Target, an ATP-dependent DNA ligase family domain-containing protein from Alphaproteobacteria: MQPTLVDDPPAGGAWLHEIKYDGYRTQLAIAGGQVRAFTRNGHDWTNRYLGIVEAAAGIDCRSALIDGEVCVQDDLGVTDFGLLQSAMTKEPWRLVFFAFDLLHLNGVDMRRKPLEERRAHLRWILEGSSTKHILISDEYDGEGADFFKLSDQMGLEGIVSKRKGSTYTSGPTQTWLKTKCWHTDTFDVIGVDKGSDGIPYALLADEAGYRGAAFISLPASLRDVFWRYVEGRGVAKAPIIGTGRKKATWISPGLRATVRHLKGSDKLRHATVEAIEIDPADRG

Starting design, a 64-residue minibinder: MNEKERSQFNQFISILEENLGKDVDYEELEKIYEKILKEKGRNLTQSEVLALALKIKEEKEKEK

The two are predicted to dock like this:
């Protein structure tokens, strides 16, 4: 079930809201005390999630299929995809599965049941568990705008709003909606590179180092200014370490970009250059 | 509270201050927060912090 992106959370009492977790979508399959973990594309990642798998073996059921997200939390409890990628090999004890739906229980297909019923059974089977590796995703039964405002203030990626009474279906849906929290920040443009699609990206950095790449979405006049600067300021070496870029065109400092990007990560995600500024000392 | 719990509590307080003003009772909120930590036996998730913040905000707004 893939939520549809919306600009604002839905209003009114027909929706339940929860935070949008940033990790790997995962289904835990429990049968006869055996547990397997499957990715979004159906790959078996059981051996990568052994702490979660061991915890799931303790769940009181004959069989179950549980939908959720495998994440790693920072010190504030915020899920962080970069920490997840690192922890998969270095700190596997940090992995947590946030359970948010129940698709099958003890031979019964739960997907036809209303959301509230699936959630009630999910809470029931997890109630006896005291593990730190499997946690239920809490739902908020109130105004989505209030939930979103506080989520935004907490620095979260966004929220997911789920329609009360809805069934579970595979693929895209209008009964699960996602609303994203956006930041606008300024960064130094240190170079440009092309993605696999042939589209050029700005490479961005700040005081703390390389931050990532962003699409260039500028009006034609500003795009001319951008590319003239890039053509005039080429340098042979990356100005910072850790970009991982082999074919980038590097440029000297002096071009800054205003970038819109998702909250909830130290690396830039879904980032777009919306404006540029050339340091007055570098205009001439 | 340990260092991680204290950091998360401070974030929780900051969010409530931003939404309710400087009118929050820090000692009362700390006692509530510690009771919940003891009941959970672990640090709170962001979802739990958010739910608690919303509950308190709604209660304080009804008192006005």
């Amino acid at each position: 079930m893939q939520p549809t992106l919306v600009d604002d959370p839905p209003a009114g009492g027909a929706w339940l809201h929860e935070i949008k977790y940033d990790g790997y979508r995962t289904q835990l399959a429990i049968a006869g005390g055996q547990v397997r973990a499957f990715t979004r594309n159906g790959h078996d990642w059981t051996n990568r999630y052994l702490g979660i798998v061991e915890a799931a073996a303790g769940i009181d059921c004959r069989s179950a299929l549980i939908d959720g997200e495998v994440c790693v939390q920072d010190d504030l409890g915020v899920t962080d995809f970069g920490l997840l990628q690192s922890a998969m090999t270095k700190e596997p004890w940090r992995l947590v599965f946030f359970a948010f739906d129940l698709l099958h229980l003890n031979g019964v297909d739960m997907r036809r049941k209303p959301l509230e019923e699936r959630r009630a059974h999910l809470r029931w089977i997890l109630e006896g568990s005291s593990t730190k590796h499997i946690l239920i995703s809490d739902e908020y039964d109130g105004e989505g705008a209030d939930f979103f405002k506080l989520s935004d203030q907490m620095g979260l990626e966004g929220i997911v709003s789920k329609r009360k009474g809805s069934t579970y279906t595979s693929g895209p849906t209008q009964t699960w909606l996602k609303t994203k929290c956006w930041h606008t920040d300024t960064f130094d443009v240190i170079g440009v590179d092309k993605g696999s699609d042939g589209i050029p990206y700005a490479l961005l950095a700040d005081e703390a180092g390389y931050r990532g790449a962003a699409f260039i979405s500028l009006p034609a006049s500003l795009r001319d200014v951008f590319w003239r600067y890039v053509e005039g300021r080429g340098v042979a070496k990356a100005p910072i370490i850790g970009t991982g870029r082999k074919k980038a065109t590097w440029i000297s400092p002096g071009l800054r970009a205003t970038v819109r990007h998702l909250k909830g990560s130290d690396k830039l995600r879904h980032a777009t250059v919306e404006a540029i500024e050339i340091d007055p000392a570098d205009r001439g | 509270m340990n260092e991680k719990e204290r950091s998360q509590f401070n974030q929780f307080i900051s969010i409530l201050e931003e939404n309710l003003g400087k009118d929050v009772d820090y000692e009362e909120l700390e006692k509530i927060y510690e009771k919940i930590l003891k009941e959970k036996g672990r640090n709170l998730t962001q979802s739990e912090v958010l739910a608690l913040a919303l509950k308190i905000k709604e209660e304080k707004e009804k008192e006005k």

The site comprised a target helix bearing Asp146, Phe147, Leu150, Gln153 and Met154, with neighboring strands and loops, including Asp75 to Val78 and Asp138 to Tyr140. The binder met it with helices 1 and 3 and the loop preceding helix 3. All structures and outcomes here were computed, not measured. Each trial modified the baseline, the best design up to that point.

Trial 1 combined Ile15Val and Leu54Tyr. Binder Ile15 had rested on target Leu150 and Met154, and Leu54 on Tyr140, Asp146, Phe147 and Leu150. The predicted effect on binding was detrimental. Val15 touched Gln153 instead. Tyr54 hydrogen-bonded to the backbone of target Glu143 but left Tyr140 and Phe147, and binder Glu58 lost its hydrogen bond to Tyr140. Poorer hydrophobic packing may have outweighed the new bond, though this trial could not separate the substitutions.

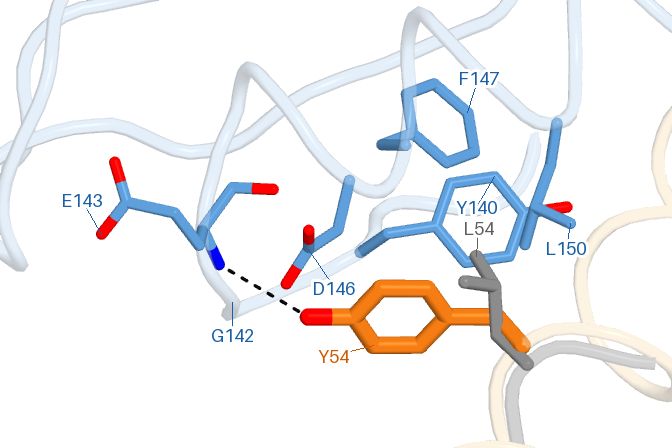
Leu54Tyr near target Tyr140, Glu143 and Phe147, with the old side chain gray, the new one orange and target residues blue. Only one of the repeated predictions is pictured each time, with dashes for its possible hydrogen bonds; the description keeps to bonds found in a majority of the models.

Trial 2 paired Lys4Ala with Leu50Trp. Lys4, in helix 1, had formed a salt bridge with target Asp75, while Leu50, in helix 3, lay against Phe147, Leu150 and Met154. Carrying both, the binder was predicted to be far weaker than the baseline. It could not be placed reliably on the target. The missing charge, crowding by the bulky indole, or both could have been responsible.

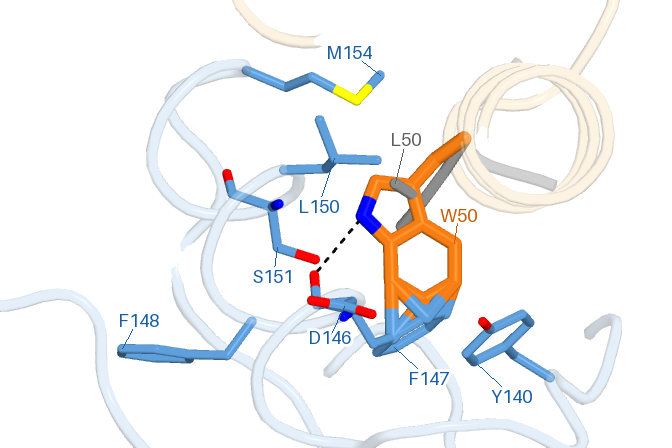
Leu50Trp near target Phe147, Leu150 and Met154.

Trial 3 made Ser47Gly early in helix 3, where serine had hydrogen-bonded to the backbone of target Asp138. Against the target, this form was predicted to perform better, and it became the baseline. Gly47 only grazed target Ile19 and Asp138. The contacts did not explain the gain, though removing the side chain may have eased a tight fit.

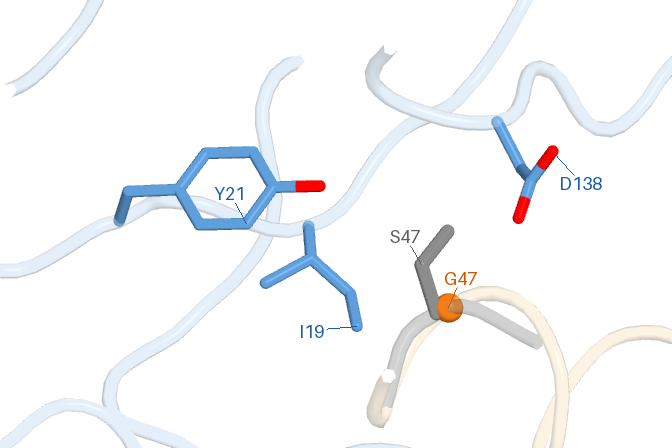
Ser47Gly near target Ile19, Tyr21 and Asp138.

Trial 4 made Gln46Ala next door, where glutamine had lain against target Gly77, Val78, Met154 and Leu156. The substitution seemed to help predicted binding and was carried forward. Ala46 still touched Val78, and its backbone hydrogen-bonded to that of Gly77. A short side chain probably let the helix settle against the loop without burying a polar amide among hydrophobic residues.

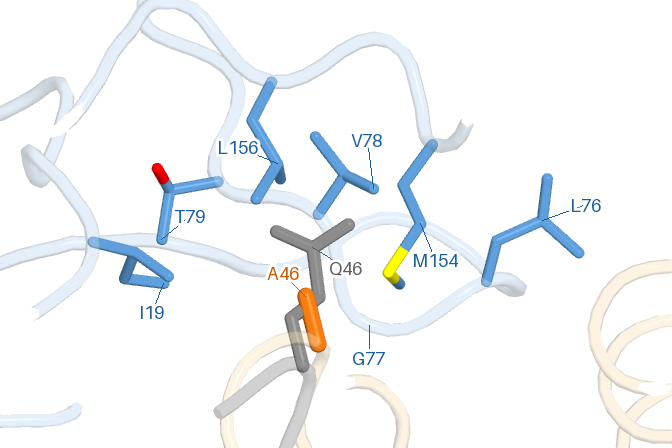
Gln46Ala near target Gly77, Val78, Met154 and Leu156.

Trial 5 made Ile15Leu in helix 1, where isoleucine had contacted target Leu150 and Met154. The modelled sequence bound about as tightly as the baseline, which stayed. Leu15 kept both contacts and added Gln153, while binder Gln11 reached Leu76 and Asn19 reached Leu150. Either isomer apparently covered this hydrophobic surface adequately.

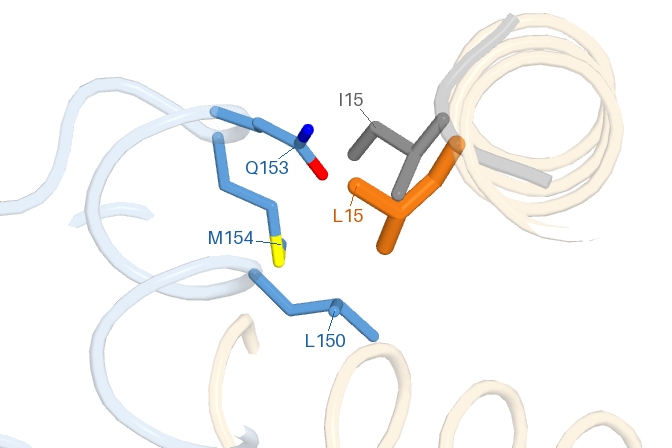
Ile15Leu near target Leu150, Gln153 and Met154.

Trial 6 combined Leu44Pro and Leu54Arg. Leu44, in the binder loop, had only skimmed target Gln73 and Gly77, whereas Leu54 sat against Tyr140, Asp146, Phe147 and Leu150. The pair was predicted to leave a much poorer binder, and no dependable bound arrangement emerged. Proline may have distorted the loop, or arginine may have suited the largely hydrophobic patch badly.

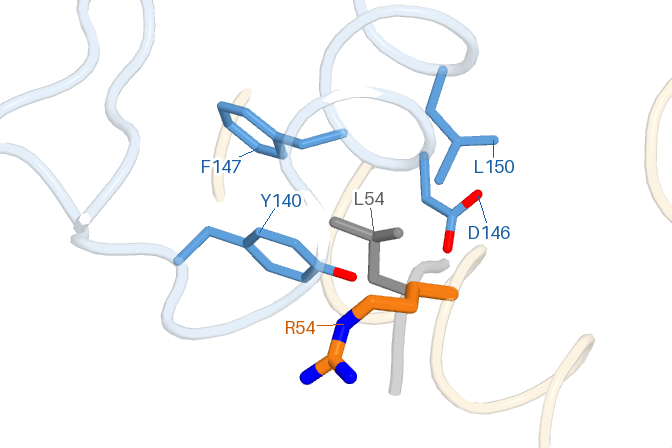
Leu54Arg near target Tyr140, Asp146, Phe147 and Leu150.

Trial 7 made Lys4Arg, replacing the binder's salt-bridge partner for target Asp75. The computed effect on binding was about neutral, and lysine stayed. Arg4 formed the same bridge, suggesting that the two long, positive side chains were interchangeable here.

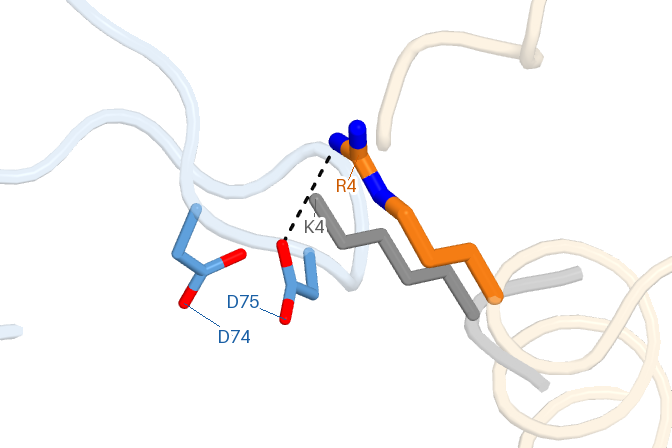
Lys4Arg near target Asp74 and Asp75.

Trial 8 made Ala51Leu in helix 3, where alanine had no consistent contact with the target. With it, the design was predicted to be a stronger binder, and it became the baseline. Leu51 lay along target Asp138, Glu139 and Tyr140. A larger nonpolar side chain probably filled space that alanine had left open.

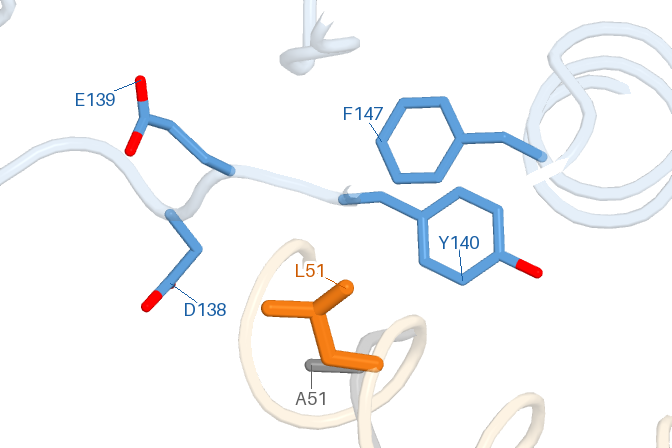
Ala51Leu near target Asp138, Glu139 and Tyr140.

Trial 9 paired Gly47Ala with Leu54Lys. Gly47 had brushed target Ile19 and Asp138, and Leu54 had covered Tyr140, Asp146, Phe147 and Leu150. This form performed worse than the baseline in the predictions. Ala47 pressed against Ile19, while Lys54 gained a salt bridge to Asp146 but lost Phe147. Binder Asn19 and Glu58 lost hydrogen bonds to Lys149 and Tyr140, and other contacts shifted. Either the added methyl or the lost leucine could have unsettled the fit.

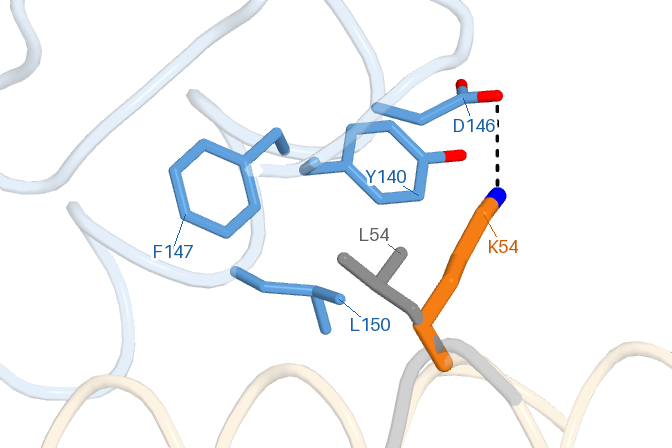
Leu54Lys near target Tyr140, Asp146, Phe147 and Leu150.

Trial 10 made Ile15Val alone, shortening the side chain that lay on target Leu150 and Met154. It seemed to matter little for predicted binding, and isoleucine stayed. Val15 kept Leu150 and exchanged Met154 for Gln153. This tolerance pointed to Leu54Tyr as the likelier cause of the loss in trial 1, although the baseline had since changed.

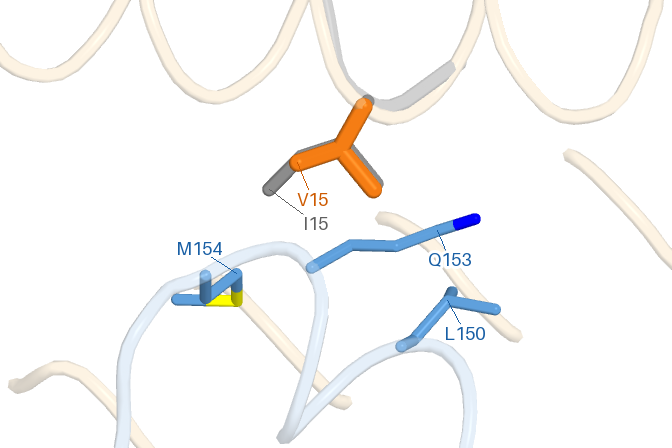
Ile15Val near target Leu150, Gln153 and Met154.

Trial 11 made Leu44Tyr at the loop position that had lightly touched target Gln73 and Gly77. The sequence was predicted to bind far more loosely and was dropped. Tyr44 made the same faint contacts, so these offered no explanation. Leucine may have supported the shape of the binder's own loop, which would also fit trial 6.

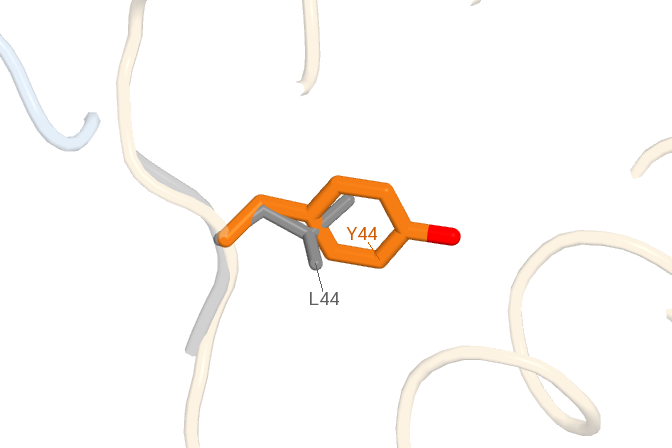
Leu44Tyr, with no target residue close enough to be drawn.

Trial 12 made Leu51Val, where leucine had lain along target Asp138, Glu139 and Tyr140. It was predicted to leave binding essentially unchanged, and leucine stayed. Val51 only brushed Asp138, Glu139 and Phe147. Modest nonpolar bulk beyond alanine therefore seemed sufficient, even without leucine's closer contacts.

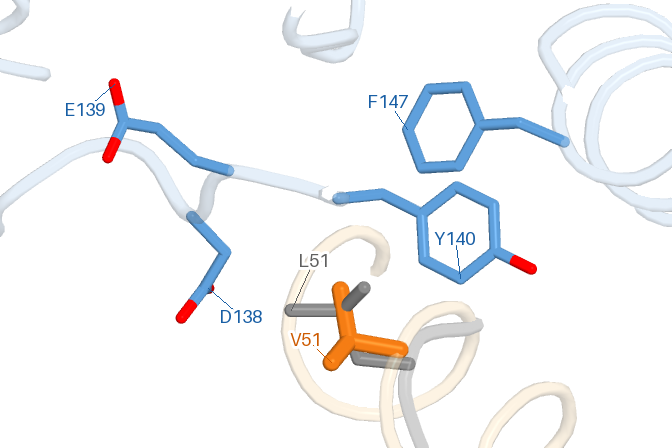
Leu51Val near target Asp138, Glu139, Tyr140 and Phe147.

Trial 13 made Glu48Arg in helix 3, where glutamate had sat near the similarly charged target Asp138. The predicted effect on binding was strongly detrimental. Arg48 did form a salt bridge with Asp138, but binder Arg42 lost its contacts with target Lys132 and Leu135. Glutamate may have helped position the preceding loop, since negative charge tends to stabilize a helix's first turn and could also have attracted Arg42.

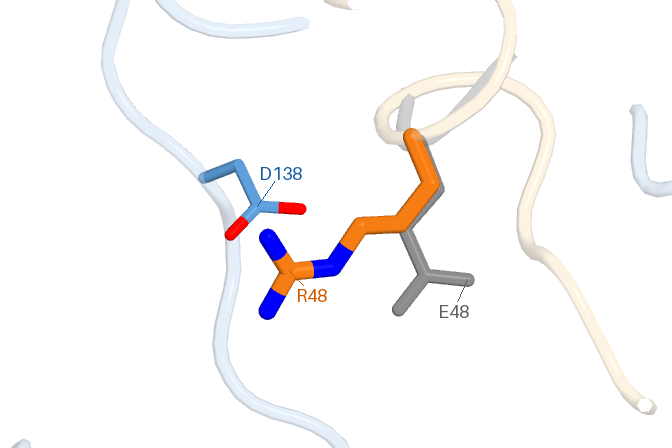
Glu48Arg near target Asp138.

Trial 14 made Ala46Ser, where alanine had touched target Val78 and shared a backbone hydrogen bond with Gly77. Carrying it, the binder was expected to be little different from the baseline, which stayed. Ser46 kept both interactions and added a hydrogen bond to the Gly77 backbone. Small size apparently mattered more here than polarity.

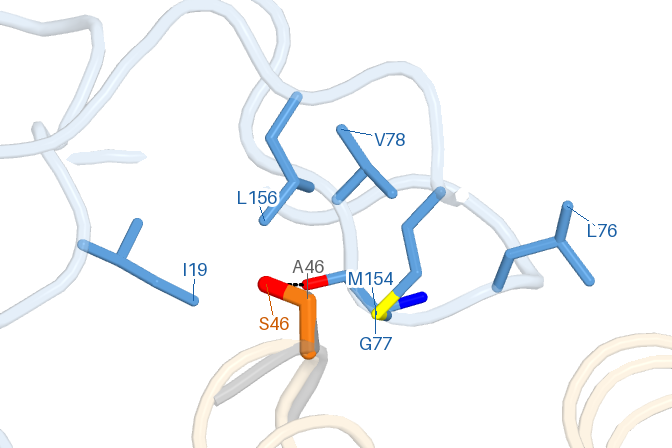
Ala46Ser near target Gly77 and Val78.

Trial 15 made Glu48Pro, again replacing the negative charge beside target Asp138. This form was predicted to perform worse and was dropped. Pro48 rested on Asp138, while binder Asn43 took over Arg42's contacts with Lys132 and Leu135, and Ile15 moved from Leu150 to Gln153. Both replacements of Glu48 thus displaced Arg42, suggesting that the glutamate's structural role outweighed any repulsion.

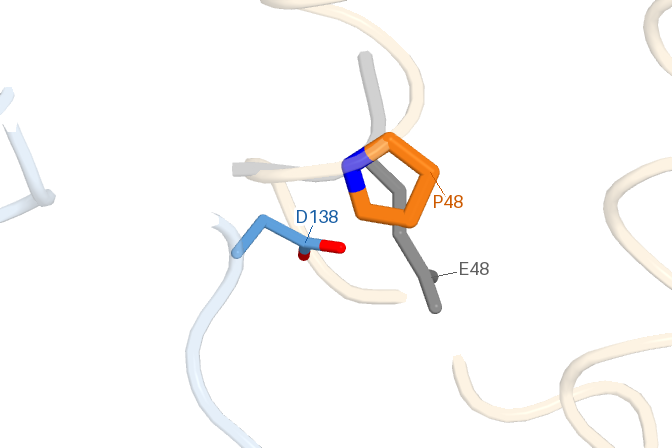
Glu48Pro near target Asp138.

Trial 16 combined Asn2Thr, near the binder's N-terminus, with Phe12Met in helix 1. Neither original residue had steadily contacted the target. The pair seemed to help predicted binding and was kept. Neither new residue made steady contact either, although binder Ile15 gained target Gln153. A subtle repositioning of helix 1 was possible, but the contacts did not establish a cause, and neither substitution could be credited alone.

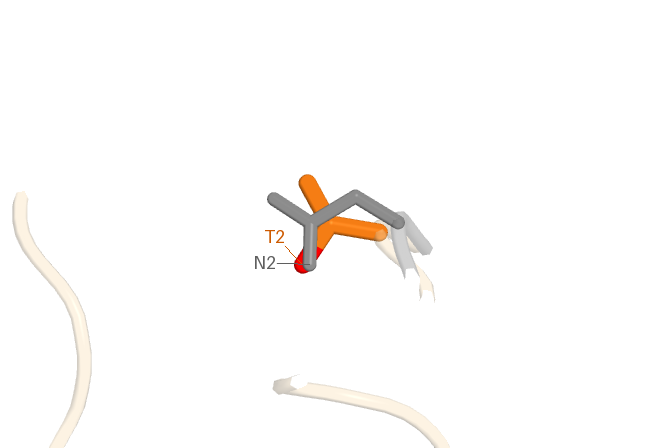
Asn2Thr, with no target residue close enough to be drawn.

The best design carried Asn2Thr, Phe12Met, Gln46Ala, Ser47Gly and Ala51Leu. It was predicted to bind far better than the start, with a confidently modelled interface.

Final design: MTEKERSQFNQMISILEENLGKDVDYEELEKIYEKILKEKGRNLTAGEVLLLALKIKEEKEKEK

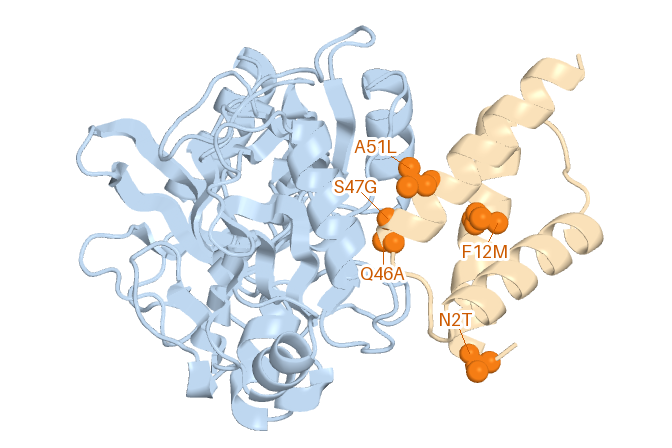
The final complex, with the target pale blue, the binder pale orange and side chains differing from the start as orange spheres.

Overall, the predictions favored a hydrophobic binder face, with Ile15, Val49, Leu50 and Leu54 covering the surface around target Phe147, Leu150 and Met154. Position 15 accepted isoleucine, leucine or valine, and position 51 did well with leucine or valine. Helix 3 did best beginning with small residues: alanine or serine at 46, against target Gly77 and Val78, and glycine at 47. Lysine or arginine at 4 paired with target Asp75, while binder Gln8, Asn19 and Glu58 supplied hydrogen bonds that were never tested directly.

The predictions also favored retaining Leu44 and Glu48, despite their unpromising contacts. Tryptophan at 50 and tyrosine, arginine or lysine at 54 appeared only in poorer designs, though always alongside another substitution. A new salt bridge or hydrogen bond was not worth pursuing when it came with disturbed packing or a shifted binder loop.